User: A loop proline, next to a lysine, sits amid the site a nanobody covers on this C2 domain-containing protein from Spirurina. How do the two meet?

Target: MIYNILPLEDFPETIEEDDDDNDTISPNDKIMPTVPEGDTTCRIKLLRPELPPEIQPKNVADLHCAINVKERVEINGEKRLIQKRKTIHPEWNKDWDTGVVAGRVLQVVLLNGTTPVADATMRQQDIISKCKGENATHVWINLKPAGRILAQACHIFG

Starting nanobody: EVQLLESGGGEVQPGGSLRLSCAASGFTFSDYSMSWYRQAPGKQREWVSVISDNGNAFYAESVKGRFTISRDNAKNTLYLQMSSLRAEDTAVYYCARWKYDDPDSTADSWGQGTLVTVKP

Structure prediction before any mutation:
Amino acid sequence: MIYNILPLEDFPETIEEDDDDNDTISPNDKIMPTVPEGDTTCRIKLLRPELPPEIQPKNVADLHCAINVKERVEINGEKRLIQKRKTIHPEWNKDWDTGVVAGRVLQVVLLNGTTPVADATMRQQDIISKCKGENATHVWINLKPAGRILAQACHIFG
Amino acid sequence: EVQLLESGGGEVQPGGSLRLSCAASGFTFSDYSMSWYRQAPGKQREWVSVISDNGNAFYAESVKGRFTISRDNAKNTLYLQMSSLRAEDTAVYYCARWKYDDPDSTADSWGQGTLVTVKP
Repeated sequence: MIYNILPLEDFPETIEEDDDDNDTISPNDKIMPTVPEGDTTCRIKLLRPELPPEIQPKNVADLHCAINVKERVEINGEKRLIQKRKTIHPEWNKDWDTGVVAGRVLQVVLLNGTTPVADATMRQQDIISKCKGENATHVWINLKPAGRILAQACHIFG
Repeated sequence: EVQLLESGGGEVQPGGSLRLSCAASGFTFSDYSMSWYRQAPGKQREWVSVISDNGNAFYAESVKGRFTISRDNAKNTLYLQMSSLRAEDTAVYYCARWKYDDPDSTADSWGQGTLVTVKP
């Protein structure tokens, strides 16, 4: 079951820091991502949401998360995000591990039942850059249109 | 300074439709989530809908399937298409700009409002 409920195409890959310009289309580009052999792991634990009153559900116990893992690939010189894995439904307060992969993007969707109420799309490297070695680091994931999720993340080398 | 100017309100029969507009100026419109609120006489102001800066839309349960929020970033304009209108939709409708990163309070700028009246 895939829960890509909101179109990912509406989230530019270069929201604020990447150069979004220069990809002149090349007719013979490989479509395989350049995946480094990741021998490291990104560990994430989602702890709780915080929502403003406008989008606060009547029953907070109905809130849960879905995570879409996207890979950045080039097809004929065009950069695209594709989802190769089923949507993941991590439980609150439980570790979820994924390999560190260059160009990997995570879309976190906060759901009330089956209805999305907010989401965030971020590069895996943005999460990794907040980690301070092997100790878990608290991270706030800001959501659109509003709200945030408190998480713990760490970068594990082995 | 932020200015938000609503228009398009008026009287309509039950089951009818209206399209509200909000002209925005004084800020980079495309950087902000934009929202509609409404306030019926004697009631608290309530959130109706929001559209994020990249076009994703979210709705209050009471209006899902009847209202459609949209934006035109080239014209700095927010829209609310209302259909299947009911008497309980009678209210002053306000355009608002939302803060992106504040989970405790969202709206930081407001328009003057436009009145929508659905005749019983």

Model: The structures and effects on binding here are all computed, so treat them as plausible estimates rather than measurements. Numbering is sequential along each chain, without an antibody scheme.

That proline is target Pro145, surrounded by binder Val50, Phe58 and Trp98. Its neighbour Lys144 pairs with binder Asp53, while target Glu54 accepts hydrogen bonds from binder Tyr37 and Thr106.

User: In CDR2, Phe58 rests on target Val117 and Pro145. What does F58V do?

Model: It is predicted to bind better and becomes the parent sequence. Valine keeps both contacts, suggesting that the ring is unnecessary, and binder Pro103 gains one with target Leu51.

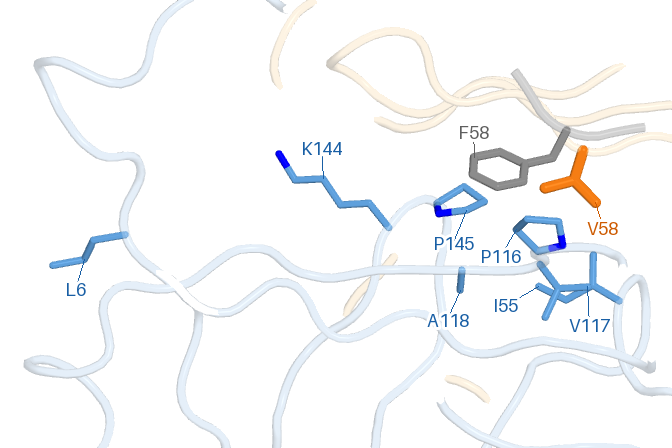
F58V near target Val117 and Pro145, with the old side chain gray, the new one orange and target residues blue. The close-ups each come from a single predicted structure, whose polar contacts are dashed; the text follows the consensus of the predictions, so the two can differ.

User: What about D53A, at the aspartate salt-bridged to target Lys144?

Model: Predicted affinity is far lower, and no reliable pose emerges. Alanine cannot pair with the lysine's positive charge, which probably explains the loss.

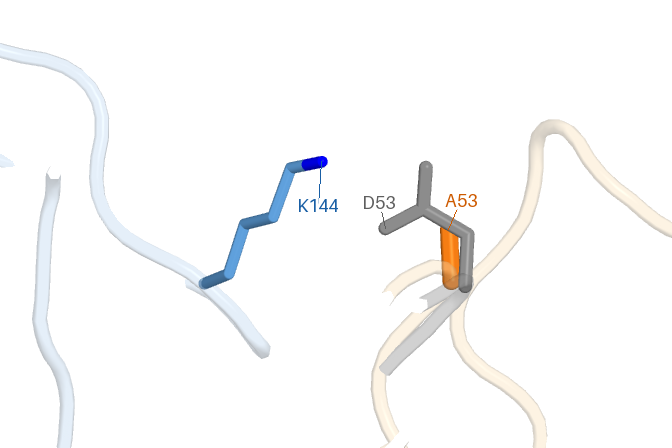
D53A laid onto the parent's pose, beside target Lys144.

User: And N54W/T106N? Binder Asn54 grazes target Lys144, while Thr106 in CDR3 touches target Pro52 and hydrogen-bonds to Glu54.

Model: That brings a large predicted loss, with no dependable placement. Tryptophan may crowd the lysine, or asparagine may suit Glu54 poorly, but the effects cannot be separated.

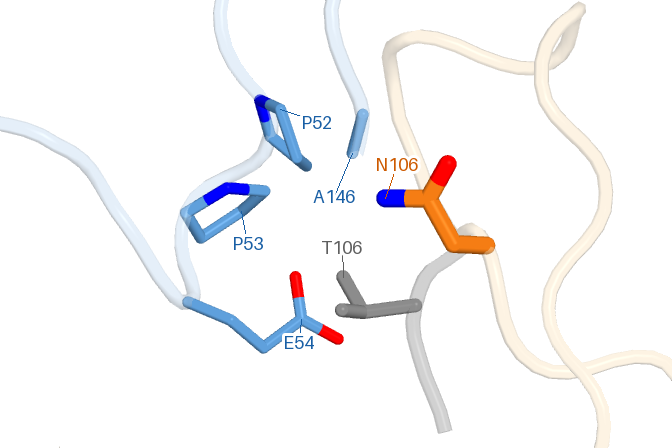
T106N near target Pro52 and Glu54.

User: How does D31S/V58Y fare? Binder Asp31 has no lasting contact, and Val58 lies against target Val117 and Pro145.

Model: Predicted affinity is about unchanged, so the parent sequence stays. In a shifted pose, tyrosine adds target Leu6, Pro116 and Ala118 and a hydrogen bond to Asp119. Other hydrogen bonds form too, but binder Ser33 loses its own to the target's Pro145 backbone, so gains and losses may cancel.

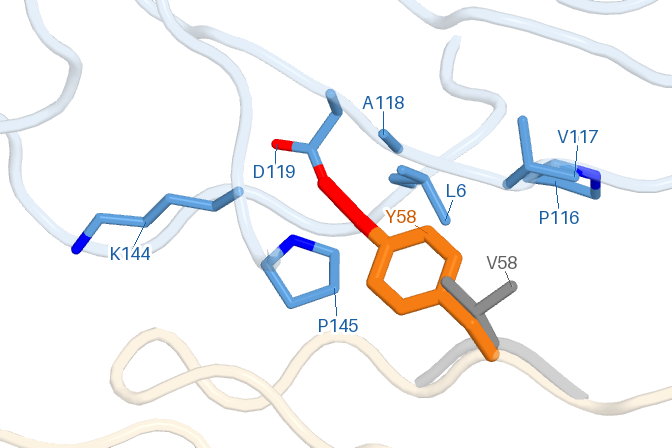
V58Y near target Val117, Asp119 and Pro145, with the old binder laid onto the new pose.

User: Binder Ile51 makes no consistent target contact. What happens with I51P?

Model: The design is predicted to bind far worse, and its position is uncertain. Proline removes a backbone hydrogen-bond donor and may distort the strand leading into CDR2.

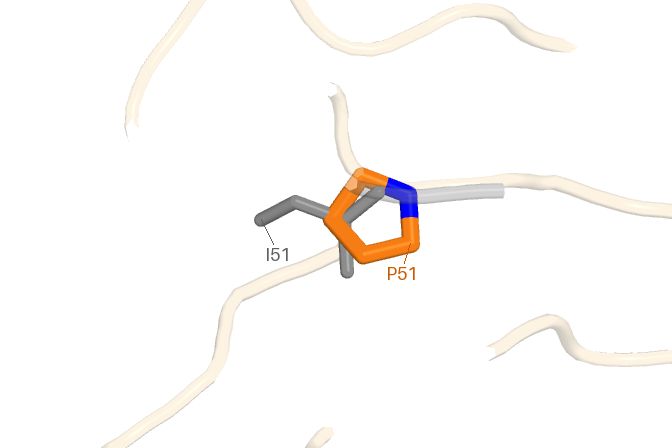
I51P laid onto the parent's pose, with no target residue close enough to draw.

User: In CDR3, Tyr100 touches target Asn142, and Thr106 meets target Pro52 and Glu54. What of Y100K/T106S?

Model: It gives a predicted gain, and both mutations carry forward. Neither new residue holds a target contact, but the pose shifts: binder Asn54 hydrogen-bonds to target Asp119, and binder Pro103 meets target Asn142 and forms a backbone hydrogen bond with Gly147. The benefit may come from this reseating, though neither mutation can claim it alone.

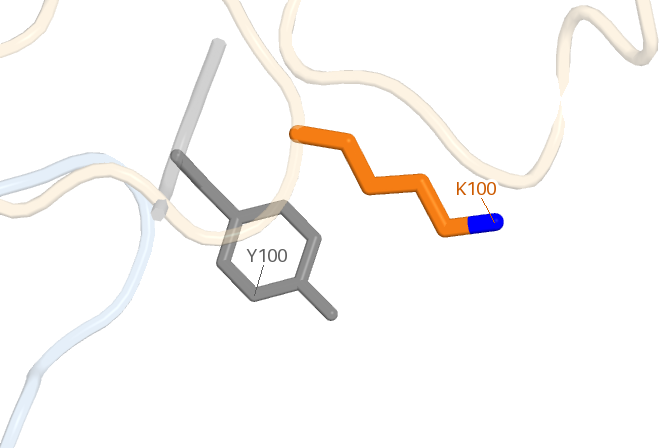
Y100K with the old binder laid onto the new pose and no target residue near enough to draw.

User: What about D53W/N56K? Binder Asp53 pairs with target Lys144, and Asn56 hydrogen-bonds to target Asp119.

Model: Predicted affinity falls sharply, leaving no trustworthy pose. As with D53A, removing the salt bridge is a likely cause, although Lys56 may contribute.

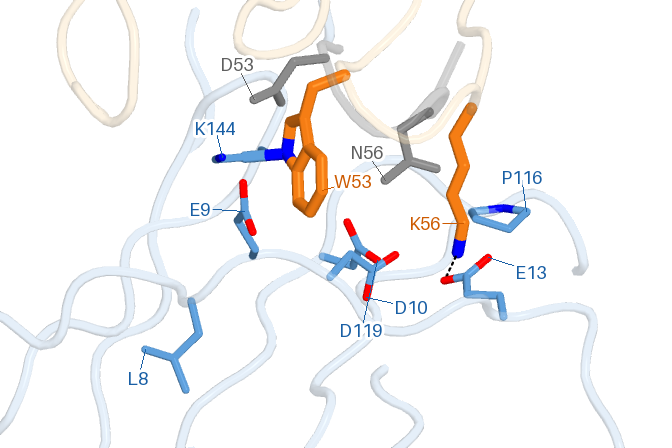
D53W and N56K with target residues including Asp119 and Lys144.

User: And S33Y/S105I? These binder serines touch target Pro145 and Pro52, respectively.

Model: The pair is predicted to bind much worse, without a clear docking position. Larger side chains may not fit where the serines approach the prolines, and either could be responsible.

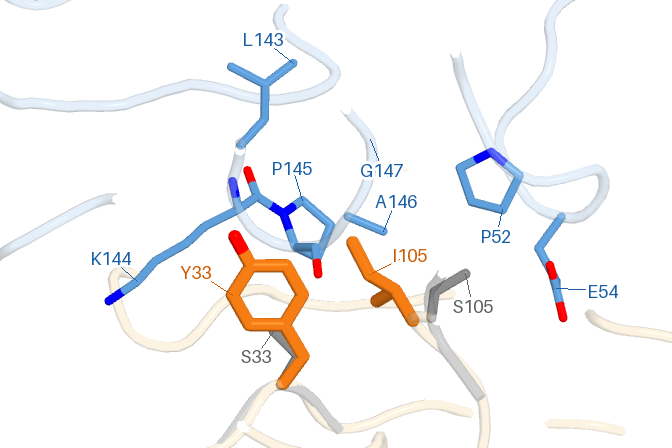
S33Y and S105I laid onto the parent's pose, near target Pro145 and Pro52.

User: Binder Val58 now contacts target Ile55 and Val117, while Asp102 brushes target Pro145 and Ala146. What does V58Y/D102N do?

Model: Predicted affinity is lower. Tyrosine touches target Val117, Ala118 and Pro145 and hydrogen-bonds to Asp119, while binder Asn102 has no stable contact. The pose moves, and binder Ser33 and Ser52 lose their contacts with target Pro145 and Lys144, respectively, which may outweigh the additions.

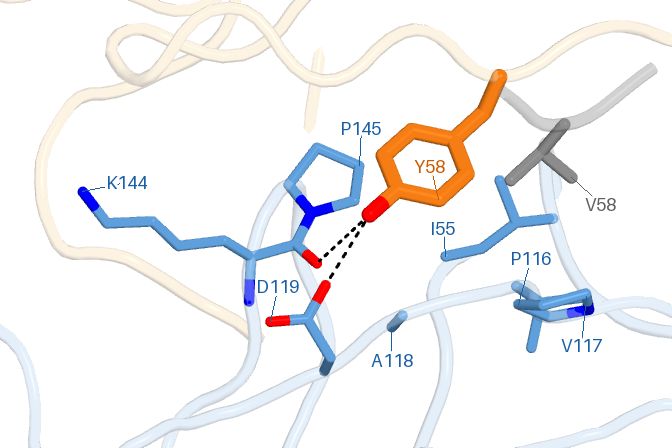
V58Y near target Ile55, Val117, Asp119 and Pro145.

User: What about S52Q, where the binder's serine nestles against target Lys144 and Pro145?

Model: A large predicted loss follows, and the complex has no convincing arrangement. Glutamine is probably too long for this close approach.

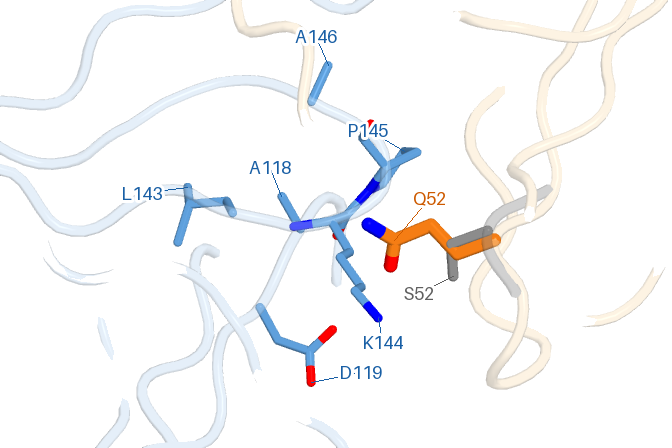
S52Q laid onto the parent's pose, beside target Lys144 and Pro145.

User: Binder Pro103 lies against target Asn142, Gly147 and Arg148. How does P103Y fare?

Model: It is predicted to bind far worse. Tyrosine keeps Gly147, including the backbone hydrogen bond, and Arg148, but loses Asn142. That modest change hardly explains so large a drop, so proline's rigidity may also matter.

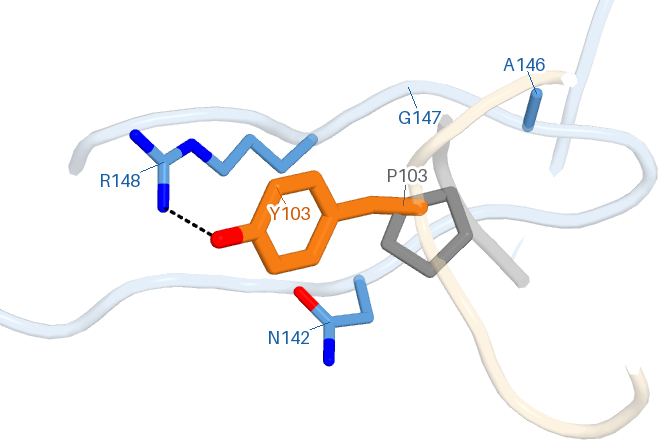
P103Y beside target Asn142, Gly147 and Arg148.

User: And P103F, replacing the same proline?

Model: Predicted affinity is again much lower, this time without a reliable pose. Both aromatic rings fare poorly, consistent with a need for proline's compact shape or backbone restraint.

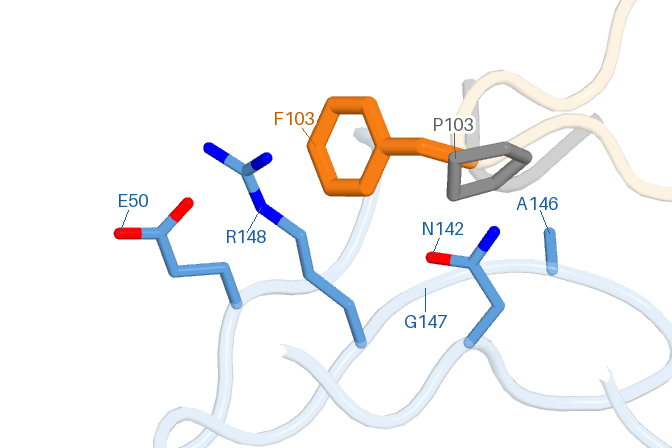
P103F near target Glu50, Asn142, Gly147 and Arg148.

User: What does G55P/S105R do? Binder Gly55 has no regular target partner, and Ser105 touches target Pro52.

Model: The predicted loss is large, and the placement is unresolved. Proline could strain the CDR2 turn, or arginine could crowd the interface.

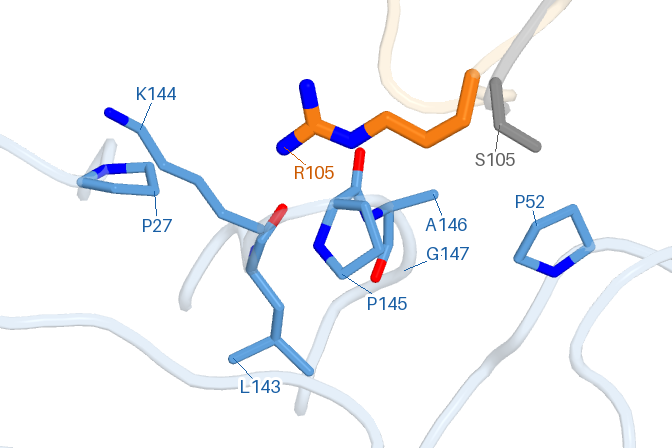
S105R laid onto the parent's pose, near target Pro52 and Pro145.

User: How about G55M/N56S, changing that glycine and the asparagine bonded to target Asp119?

Model: This design is predicted to bind worse. Serine keeps the hydrogen bond, and methionine finds no steady partner. Binder Ser52 loses target Lys144 and binder Val58 loses target Ile55, hinting that CDR2 sits less snugly.

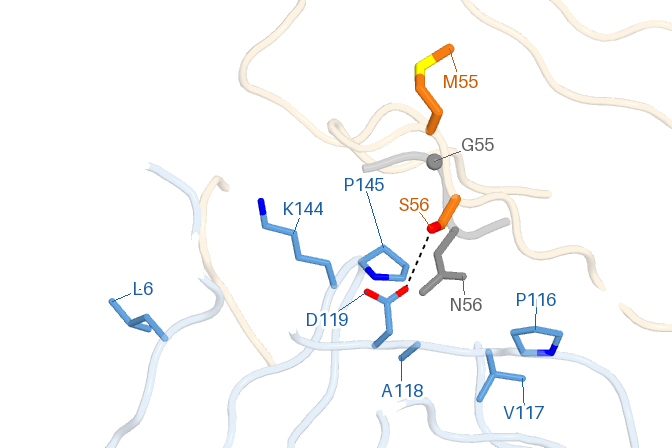
G55M and N56S near target Val117, Asp119 and Lys144.

User: And S33M/G55I, at the same glycine and the serine touching target Pro145?

Model: Predicted affinity drops steeply, with no credible pose. Methionine may crowd Pro145, or the turn may need glycine's flexibility.

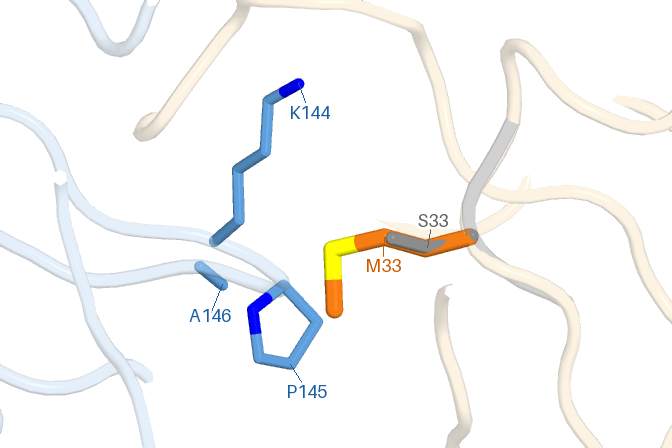
S33M laid onto the parent's pose, beside target Lys144, Pro145 and Ala146.

User: What about N56I/D102N? Binder Asn56 hydrogen-bonds to target Asp119, and Asp102 skims target Pro145 and Ala146.

Model: It is predicted to bind far better, and both mutations are kept. Isoleucine lies along target Pro116, Val117, Ala118 and Asp119, binder Asn102 makes only glancing contacts, and binder Glu61 now reaches target Lys58. Nonpolar packing along the strand plausibly outweighs an exposed hydrogen bond. D102N also appears in a predicted loss alongside V58Y, but neither mutation here is tested alone.

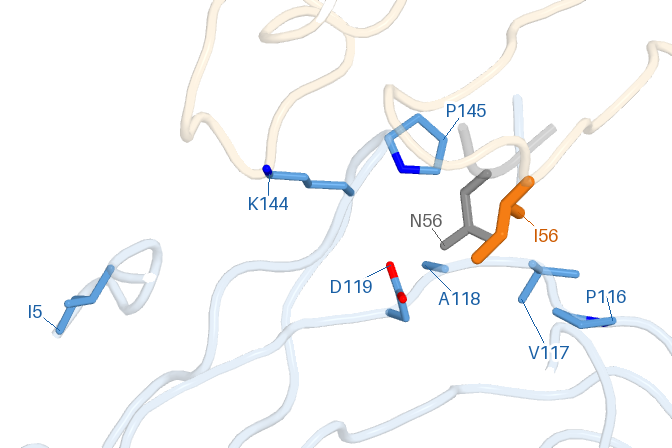
N56I beside target Pro116, Val117, Ala118 and Asp119.

User: Which design is best overall?

Model: The one carrying N56I/F58V/Y100K/D102N/T106S, predicted to bind far better than the start, with a confidently modelled interface.

Its sequence: EVQLLESGGGEVQPGGSLRLSCAASGFTFSDYSMSWYRQAPGKQREWVSVISDNGIAVYAESVKGRFTISRDNAKNTLYLQMSSLRAEDTAVYYCARWKKDNPDSSADSWGQGTLVTVKP

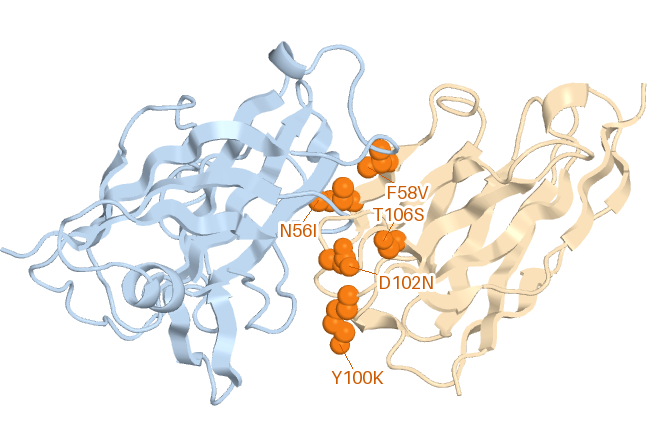
The whole final complex, with the target pale blue, the binder pale orange and side chains that differ from the start as orange spheres.

User: What does this target want from a binder?

Model: The predictions favor a close fit around the target's Lys144 and Pro145: an acidic binder Asp53 for the lysine, small serines at 33 and 52, and Val50 and Trp98 against the proline. They favor aliphatic side chains at binder 56 and 58 over the target's Val117 strand, with binder Asn54 bonding to Asp119, and a proline at binder 103 against target Asn142, Gly147 and Arg148. Binder Trp47, Ser105 and the acidic Glu61 cover the target's loop from Pro52 to Lys58.

They disfavor removing the charge at binder 53, lengthening 52, and placing proline at 51 or aromatic rings at 103. Enlarging binder Ser33, Gly55 or Ser105 also looks risky, though that evidence comes only from paired mutations. Extra contacts, like those of binder Tyr58, need not raise predicted affinity when others around the target's Pro145 are lost.